# Mutational analysis of a minibinder against a Knr4/Smi1-like protein

The target was a bacterial Knr4/Smi1-like domain-containing protein.

Target sequence: MIAEELKVVVDKLNGQGKMSFLEAATEEQISQFEESNKIKLPEKYKEWLRYSDGGEFFLPAGIQLYGVAHKPLIDIEDDDMPDDDYIVIGALASGDPVLCEKVGEKIAIFDNETGSIDDELVYDDFFALLNDLYDLLGIGE

Starting binder sequence: SRPEYLRVLSLKTGKLYRVGAAYEEDGELRYRISSRPKELSKEEVEERLRRRERVSEEEHKEHIEAIKRNDAKKLGPEALENVFIYAVN

Folding the sequences together gives this model.
């Protein structure tokens, strides 16, 4: 069973375009990822993982989200250099990474050209990102 | 086909657009403006013009036509009249 807030957002997104969900991550898979990498994922992002362990959404302008147990996987060691407070959890079709806070709930979009977070694309939590996804990706208009 | 990541900068408005990965449909290469624009200062525009290399004339024409087919409303007609298109890798 998914959180009511997430259910509302997912239903909205399904009405707006193509969603390619993956198998849900189990509690054990999420915990193993957190323990192995010595991190704590944002709580709303984990609610998402319990619904879908990554996925591809809104092709062709789309977004690819990575998984803790289903490929493509989050790779903590590969992601990086620019900001120790975030990890990479996906990418926009433009190639720009989607980041989540190691401590806290914030989600941000990184700009590969400037090598910095786009300060106009910072979200309070993962559900806020999903709620803005239609506009962020330019799908609706 | 293999997409390169592109940026489309309107020299008229200073708005910088991300372009989504190219894909093929009906034998045509298609691109999409993939996000809200970032508004650049004059200094940021000049820095791009200095540091970045414009795509070839032929590529420029191809990209403009693809944007017109898919996303002209997002840029507006003035933006398309004077754009600087370059790759980011």

All structures and binding outcomes described here were computed rather than measured.

## Around the target's C-terminal end

The first mutant, K74R, was predicted to bind about as tightly as the starting design. The binder's helical lysine had hydrogen-bonded to the backbone of target G138. Arginine kept that bond, added one to the L137 backbone and lay against G138 and I139, to no evident advantage, and was not retained.

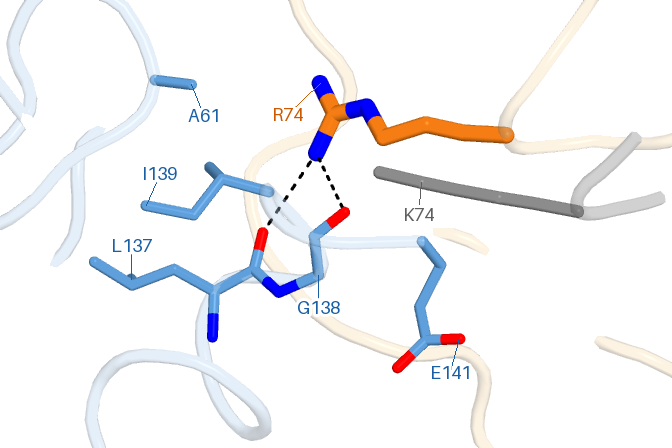
K74R near target L137, G138 and I139, with the old side chain in gray, the new one in orange and target residues in blue. Here and below, any dashes link polar atoms that lie close in one sampled model; a bond that most other predictions lack is treated as absent in the text.

S35N appeared highly beneficial to predicted binding. The binder's loop serine had only grazed target L136 and L137, whereas asparagine rested against D135 and hydrogen-bonded to it, including backbone to backbone. The pose shifted, with binder S34 bonding to the target's L136 backbone and binder R36 meeting target L121, so the amide may have helped seat the whole loop. This mutant became the parent sequence.

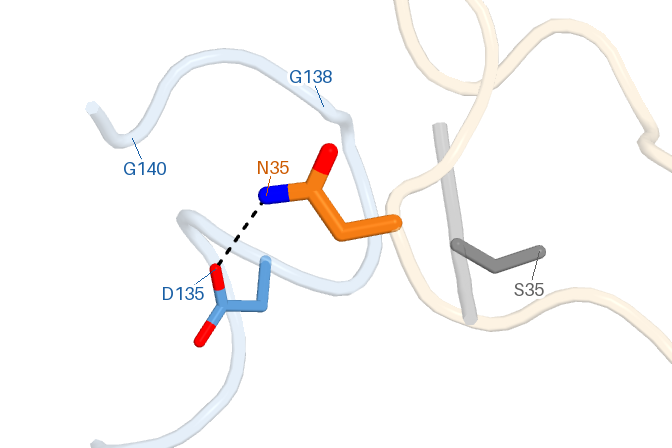
S35N near target D135 and G138, with the old binder superimposed on the new pose.

## The periphery of the interface

S10N/R51W was expected to improve binding and became the new parent sequence. Neither position, in the binder's first strand and first helix respectively, touched the target consistently before or after. Binder R48 stopped packing against target E113, and binder K74 lost its bond to target G138. The contacts did not explain the gain, and neither mutation could be credited alone.

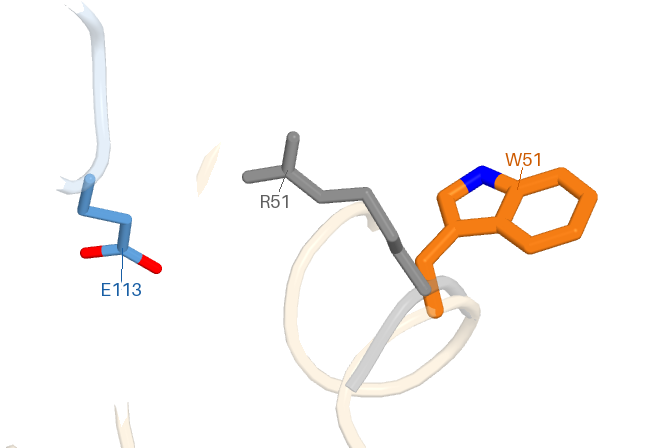
R51W with target E113.

Relative to the parent sequence, E4R sharply lowered predicted affinity and was discarded. The binder's loop glutamate had rested on target A93, while arginine found no stable partner. Elsewhere, binder R32 left target G138, although binder R52 and K74 gained hydrogen bonds to the target backbone. These mixed changes offered no clear cause.

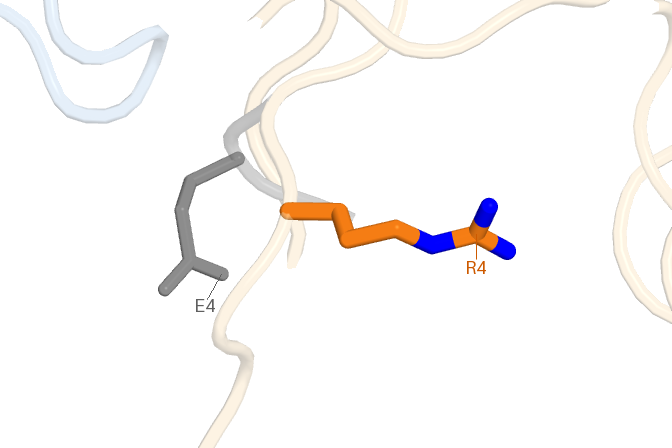
E4R, with the old binder superimposed on the new pose and no target residue close enough to show.

## The binder loop beside the target helix

P37V gave a much weaker predicted binder, with no reliable pose, and was rejected. The binder's proline had only brushed target E120. Its value may instead have lain in its ring, which restricts the backbone and could have oriented the neighboring R36 and K38.

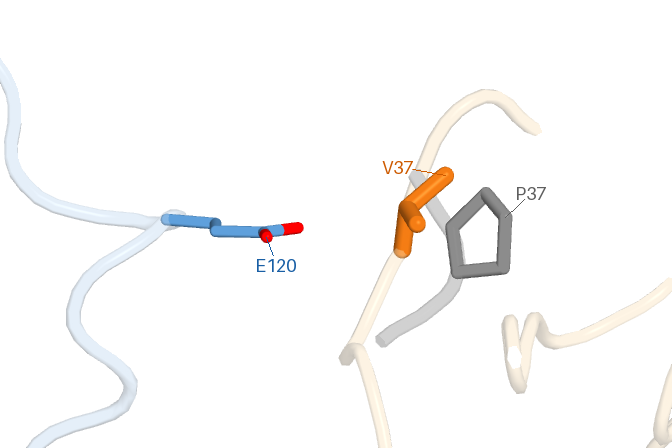
P37V near target E120, with the mutant superimposed on the parent pose.

S34N appeared severely detrimental to predicted binding and was also dropped. The binder's serine had hydrogen-bonded to the backbone of target L136, but the mutant could not be placed with confidence. A polar amide may have been a poor match for the surface around the target's L136 and L137.

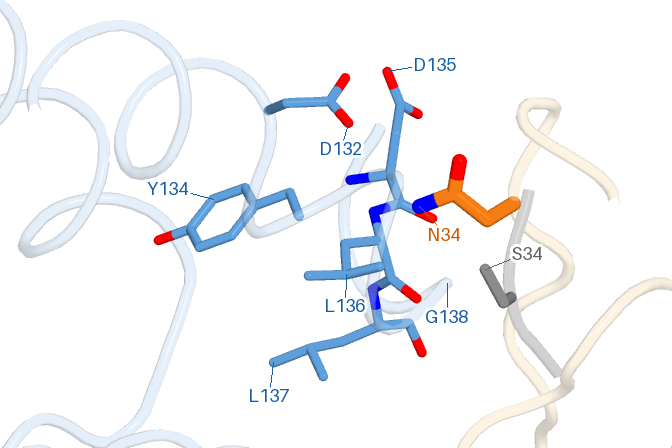
S34N near target D135, L136 and L137, with the mutant superimposed on the parent pose.

## The target's acidic patch

R52A was expected to weaken binding greatly, and the parent sequence was kept. The binder's loop arginine had lain against target E113 and formed a salt bridge with it. Alanine offers neither the reach nor the charge, which plausibly explained why no dependable pose emerged.

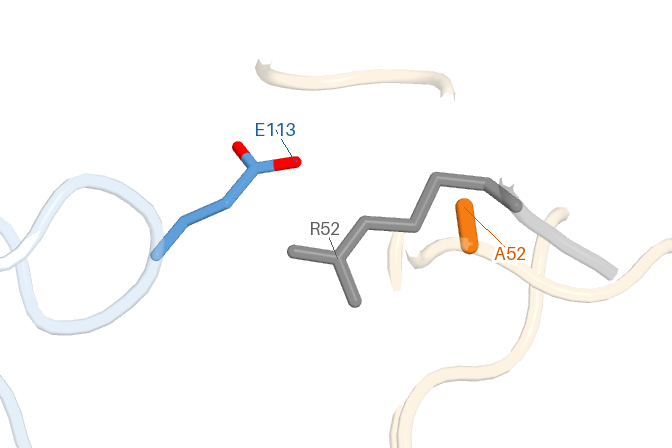
R52A near target E113, with the mutant superimposed on the parent pose.

Against the same baseline, Y86H lowered predicted affinity and was not adopted. Tyrosine, in the binder's fifth strand, had both packed against and hydrogen-bonded to target E113; histidine, probably too short, made no lasting contact. Binder Y5 moved from target S94 toward N112 and E113, while binder R7 lost its salt bridge to E113.

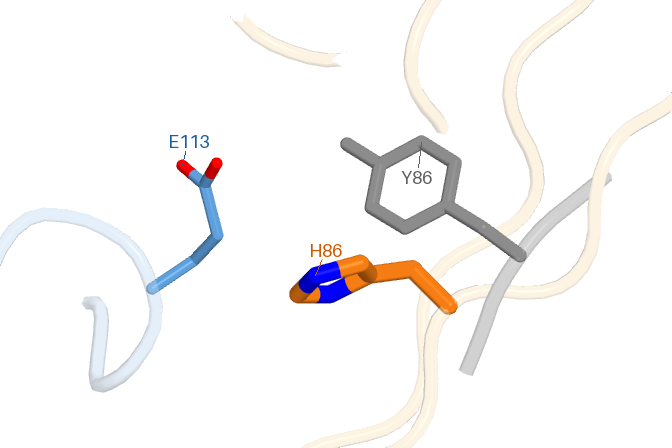
Y86H with target E113.

R18H produced a far looser binder in the predictions and was set aside. From the binder's second strand, arginine had formed salt bridges with target D96 and D118. Histidine, shorter and mostly uncharged, bonded instead to the target's L136 backbone, and binder R7 lost its bridge to target D111. These aspartates seemed to require a long, positive partner.

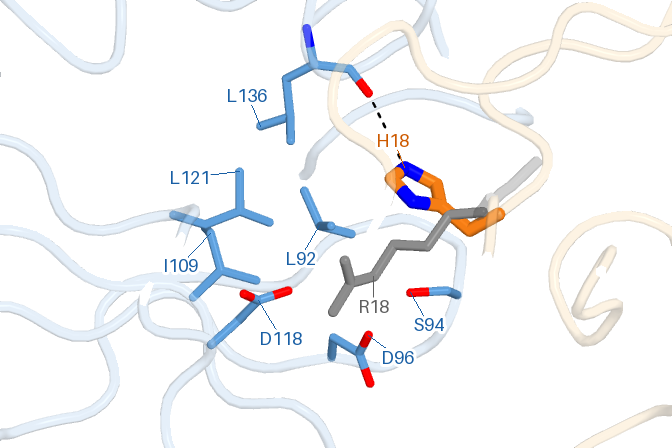
R18H among target D96, D118 and L136.

## The rim and center of the interface

E4D appeared inconsequential for predicted binding, so the parent sequence stood. Like arginine earlier, aspartate at this binder position gave up the contact with target A93. Loss of that contact was therefore unlikely to explain the E4R result, which may have reflected arginine's size or reversed charge.

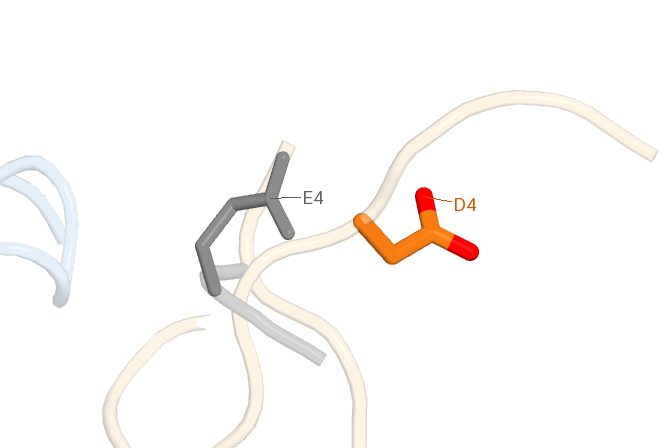
E4D, with the old binder superimposed on the new pose and no target residue close enough to show.

R32Y/K38R was expected to weaken binding substantially and was not carried forward. In the binder's fourth strand, R32 had lain against target G138 and I139, of which tyrosine kept only I139. At binder loop position 38, arginine preserved lysine's salt bridge with target D111. The pose shifted and binder R36 lost contact with target L136, but the penalty could not be assigned to either mutation.

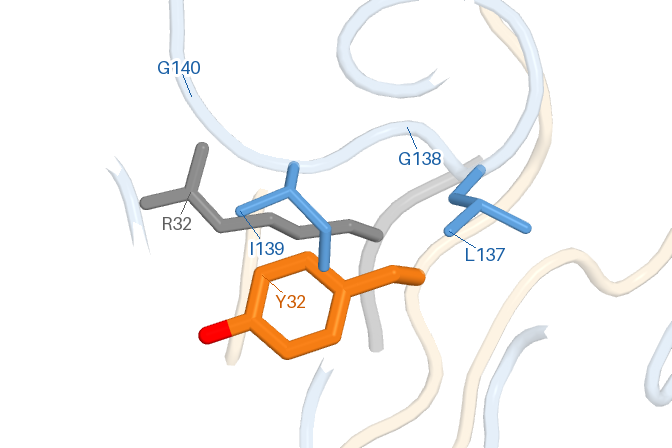
R32Y near target G138 and I139.

Compared with the parent sequence, S34M raised predicted affinity and was adopted as the new parent. The binder gave up serine's hydrogen bond to target L136, and methionine settled against target L92, A93, S94 and L137. Binder A21 regained a backbone hydrogen bond with target A93, although binder R7 lost its bridge to target E113. Given the asparagine result, this site seemed to reward a flexible, nonpolar side chain that could reach the leucines.

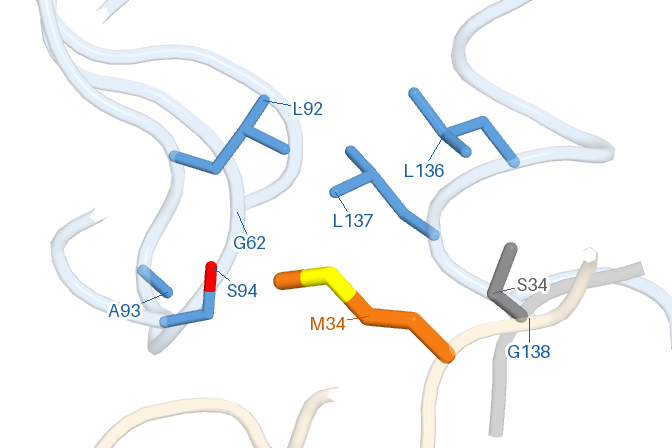
S34M among target L92, A93, S94 and L137.

V19E yielded a much poorer predicted binder, lacking a credible pose, and was discarded. Valine, in the binder's second strand, had only skimmed target A93 and S94. Glutamate may have destabilized the strand or brought an unwelcome negative charge toward an acidic target.

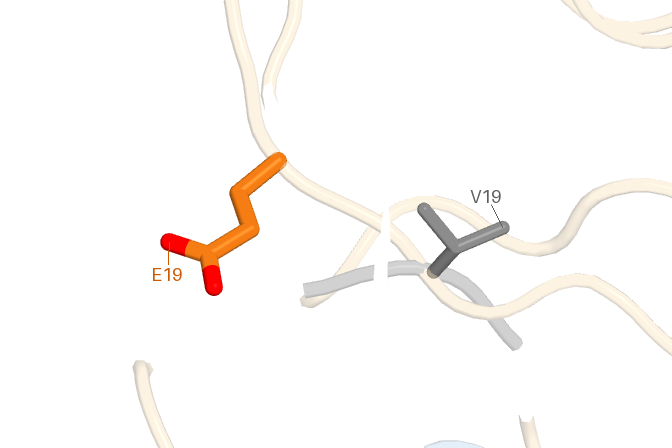
V19E, with the mutant superimposed on the parent pose and no target residue close enough to show.

## The binder's helices and loops

R48S appeared strongly detrimental to predicted binding and was rejected. Arginine, in the binder's first helix, had formed a salt bridge with target E113, whereas serine made no steady contact. The pose shifted, and binder R7 and R52 both stopped packing against E113, suggesting that the arginines around this glutamate supported one another.

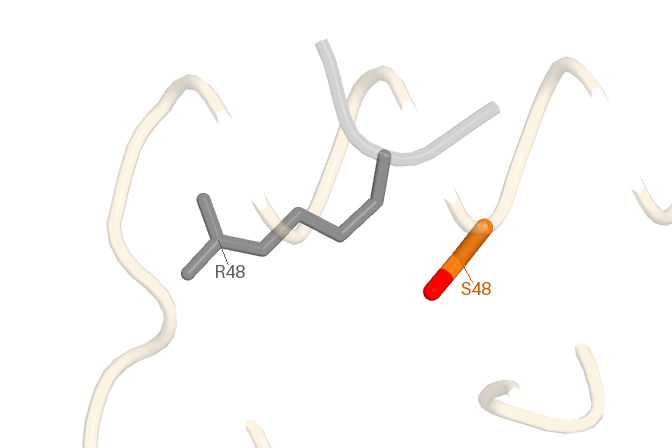
R48S, with the old binder superimposed on the new pose and no target residue close enough to show.

L80A was expected to leave binding essentially unchanged and did not replace the parent sequence. Neither leucine nor alanine in this binder loop engaged the target consistently, and the accompanying loss of contact between binder Y23 and target A61 had little apparent cost.

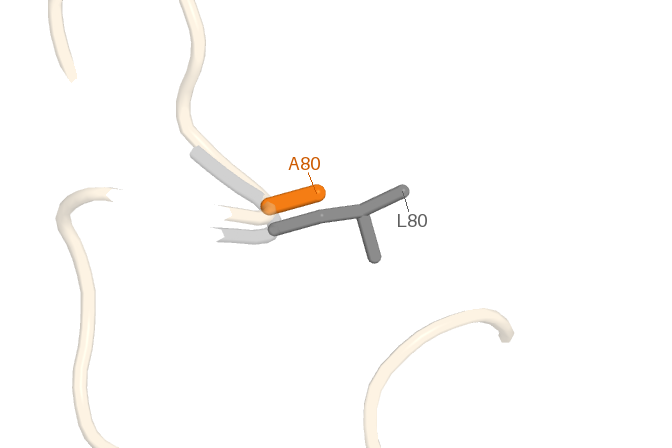
L80A, with no target residue close enough to show.

With the parent sequence as the baseline, A21W/I33T greatly reduced predicted affinity and was dropped. Of these binder loop residues, A21 had bonded backbone to backbone with target A93, and I33 had lightly touched target L137 and G138. The mutant had no trustworthy pose. Tryptophan may have crowded the close backbone approach, or threonine may have removed nonpolar support, but the two were not tested separately.

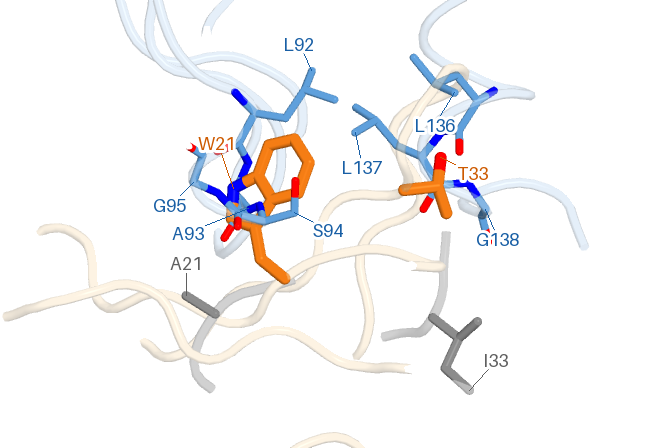
A21W/I33T near target A93, L137 and G138, with the mutant superimposed on the parent pose.

K74E was modelled as a far weaker binder and was not kept. By this stage, the lysine in the binder's second helix only grazed target G138 and E141. Glutamate made no stable contact, while binder K73 came to rest on E141. Since arginine had been tolerated here, repulsion from the target's acidic end was a plausible cause.

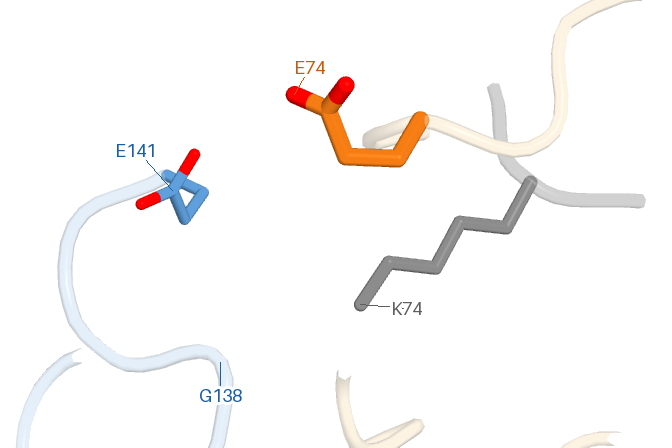
K74E near target G138 and E141.

Y23N appeared detrimental to predicted binding, leaving the parent sequence in place. Tyrosine, in the binder's third strand, had covered target P60 and A61, a nonpolar surface suited to an aromatic ring. The smaller, polar asparagine lost these contacts, and the bond between binder A21 and target A93 also disappeared. A new hydrogen bond from binder N35 to target E141 evidently did not compensate.

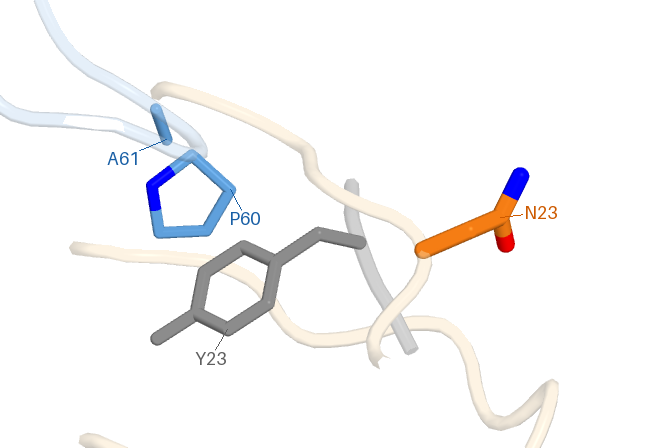
Y23N near target P60 and A61.

## Requirements of the target surface

The best design carried S10N/S34M/S35N/R51W. It was predicted to bind far better than the starting design, with a confidently modelled interface.

Final binder sequence: SRPEYLRVLNLKTGKLYRVGAAYEEDGELRYRIMNRPKELSKEEVEERLRWRERVSEEEHKEHIEAIKRNDAKKLGPEALENVFIYAVN

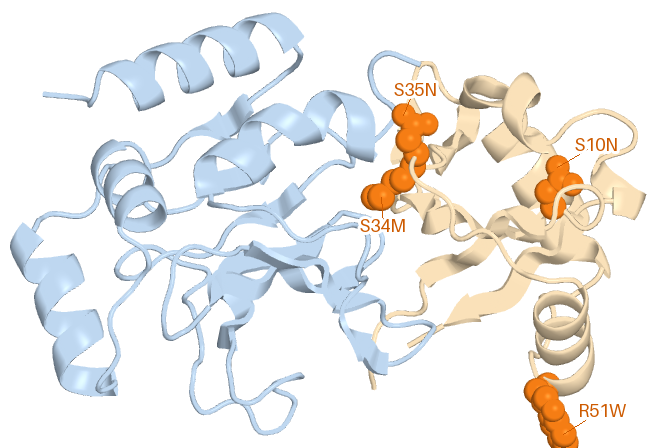
The final complex, with the target in pale blue, the binder in pale orange and side chains that differ from the start as orange spheres.

The predictions favored long, positive side chains facing the target's acidic residues. Binder R18 paired with target D96 and D118, while binder R48 and R52, together with the ring and hydroxyl of Y86, engaged target E113. Shortening any of these lowered predicted affinity. Binder R7, R36 and K38 supplied further salt bridges, though none was mutated alone.

Elsewhere, the predictions favored methionine at binder position 34 against target L92 and L137, asparagine at 35 for hydrogen bonding along target D135 and L136, and an aromatic ring at 23 over target P60 and A61. They also favored keeping binder P37 and, less certainly, the A21 and I33 pair. The substitutions to avoid included glutamate at binder positions 19 and 74, arginine at 4, and asparagine at 23 and 34, several of them at sites that hardly touched the target.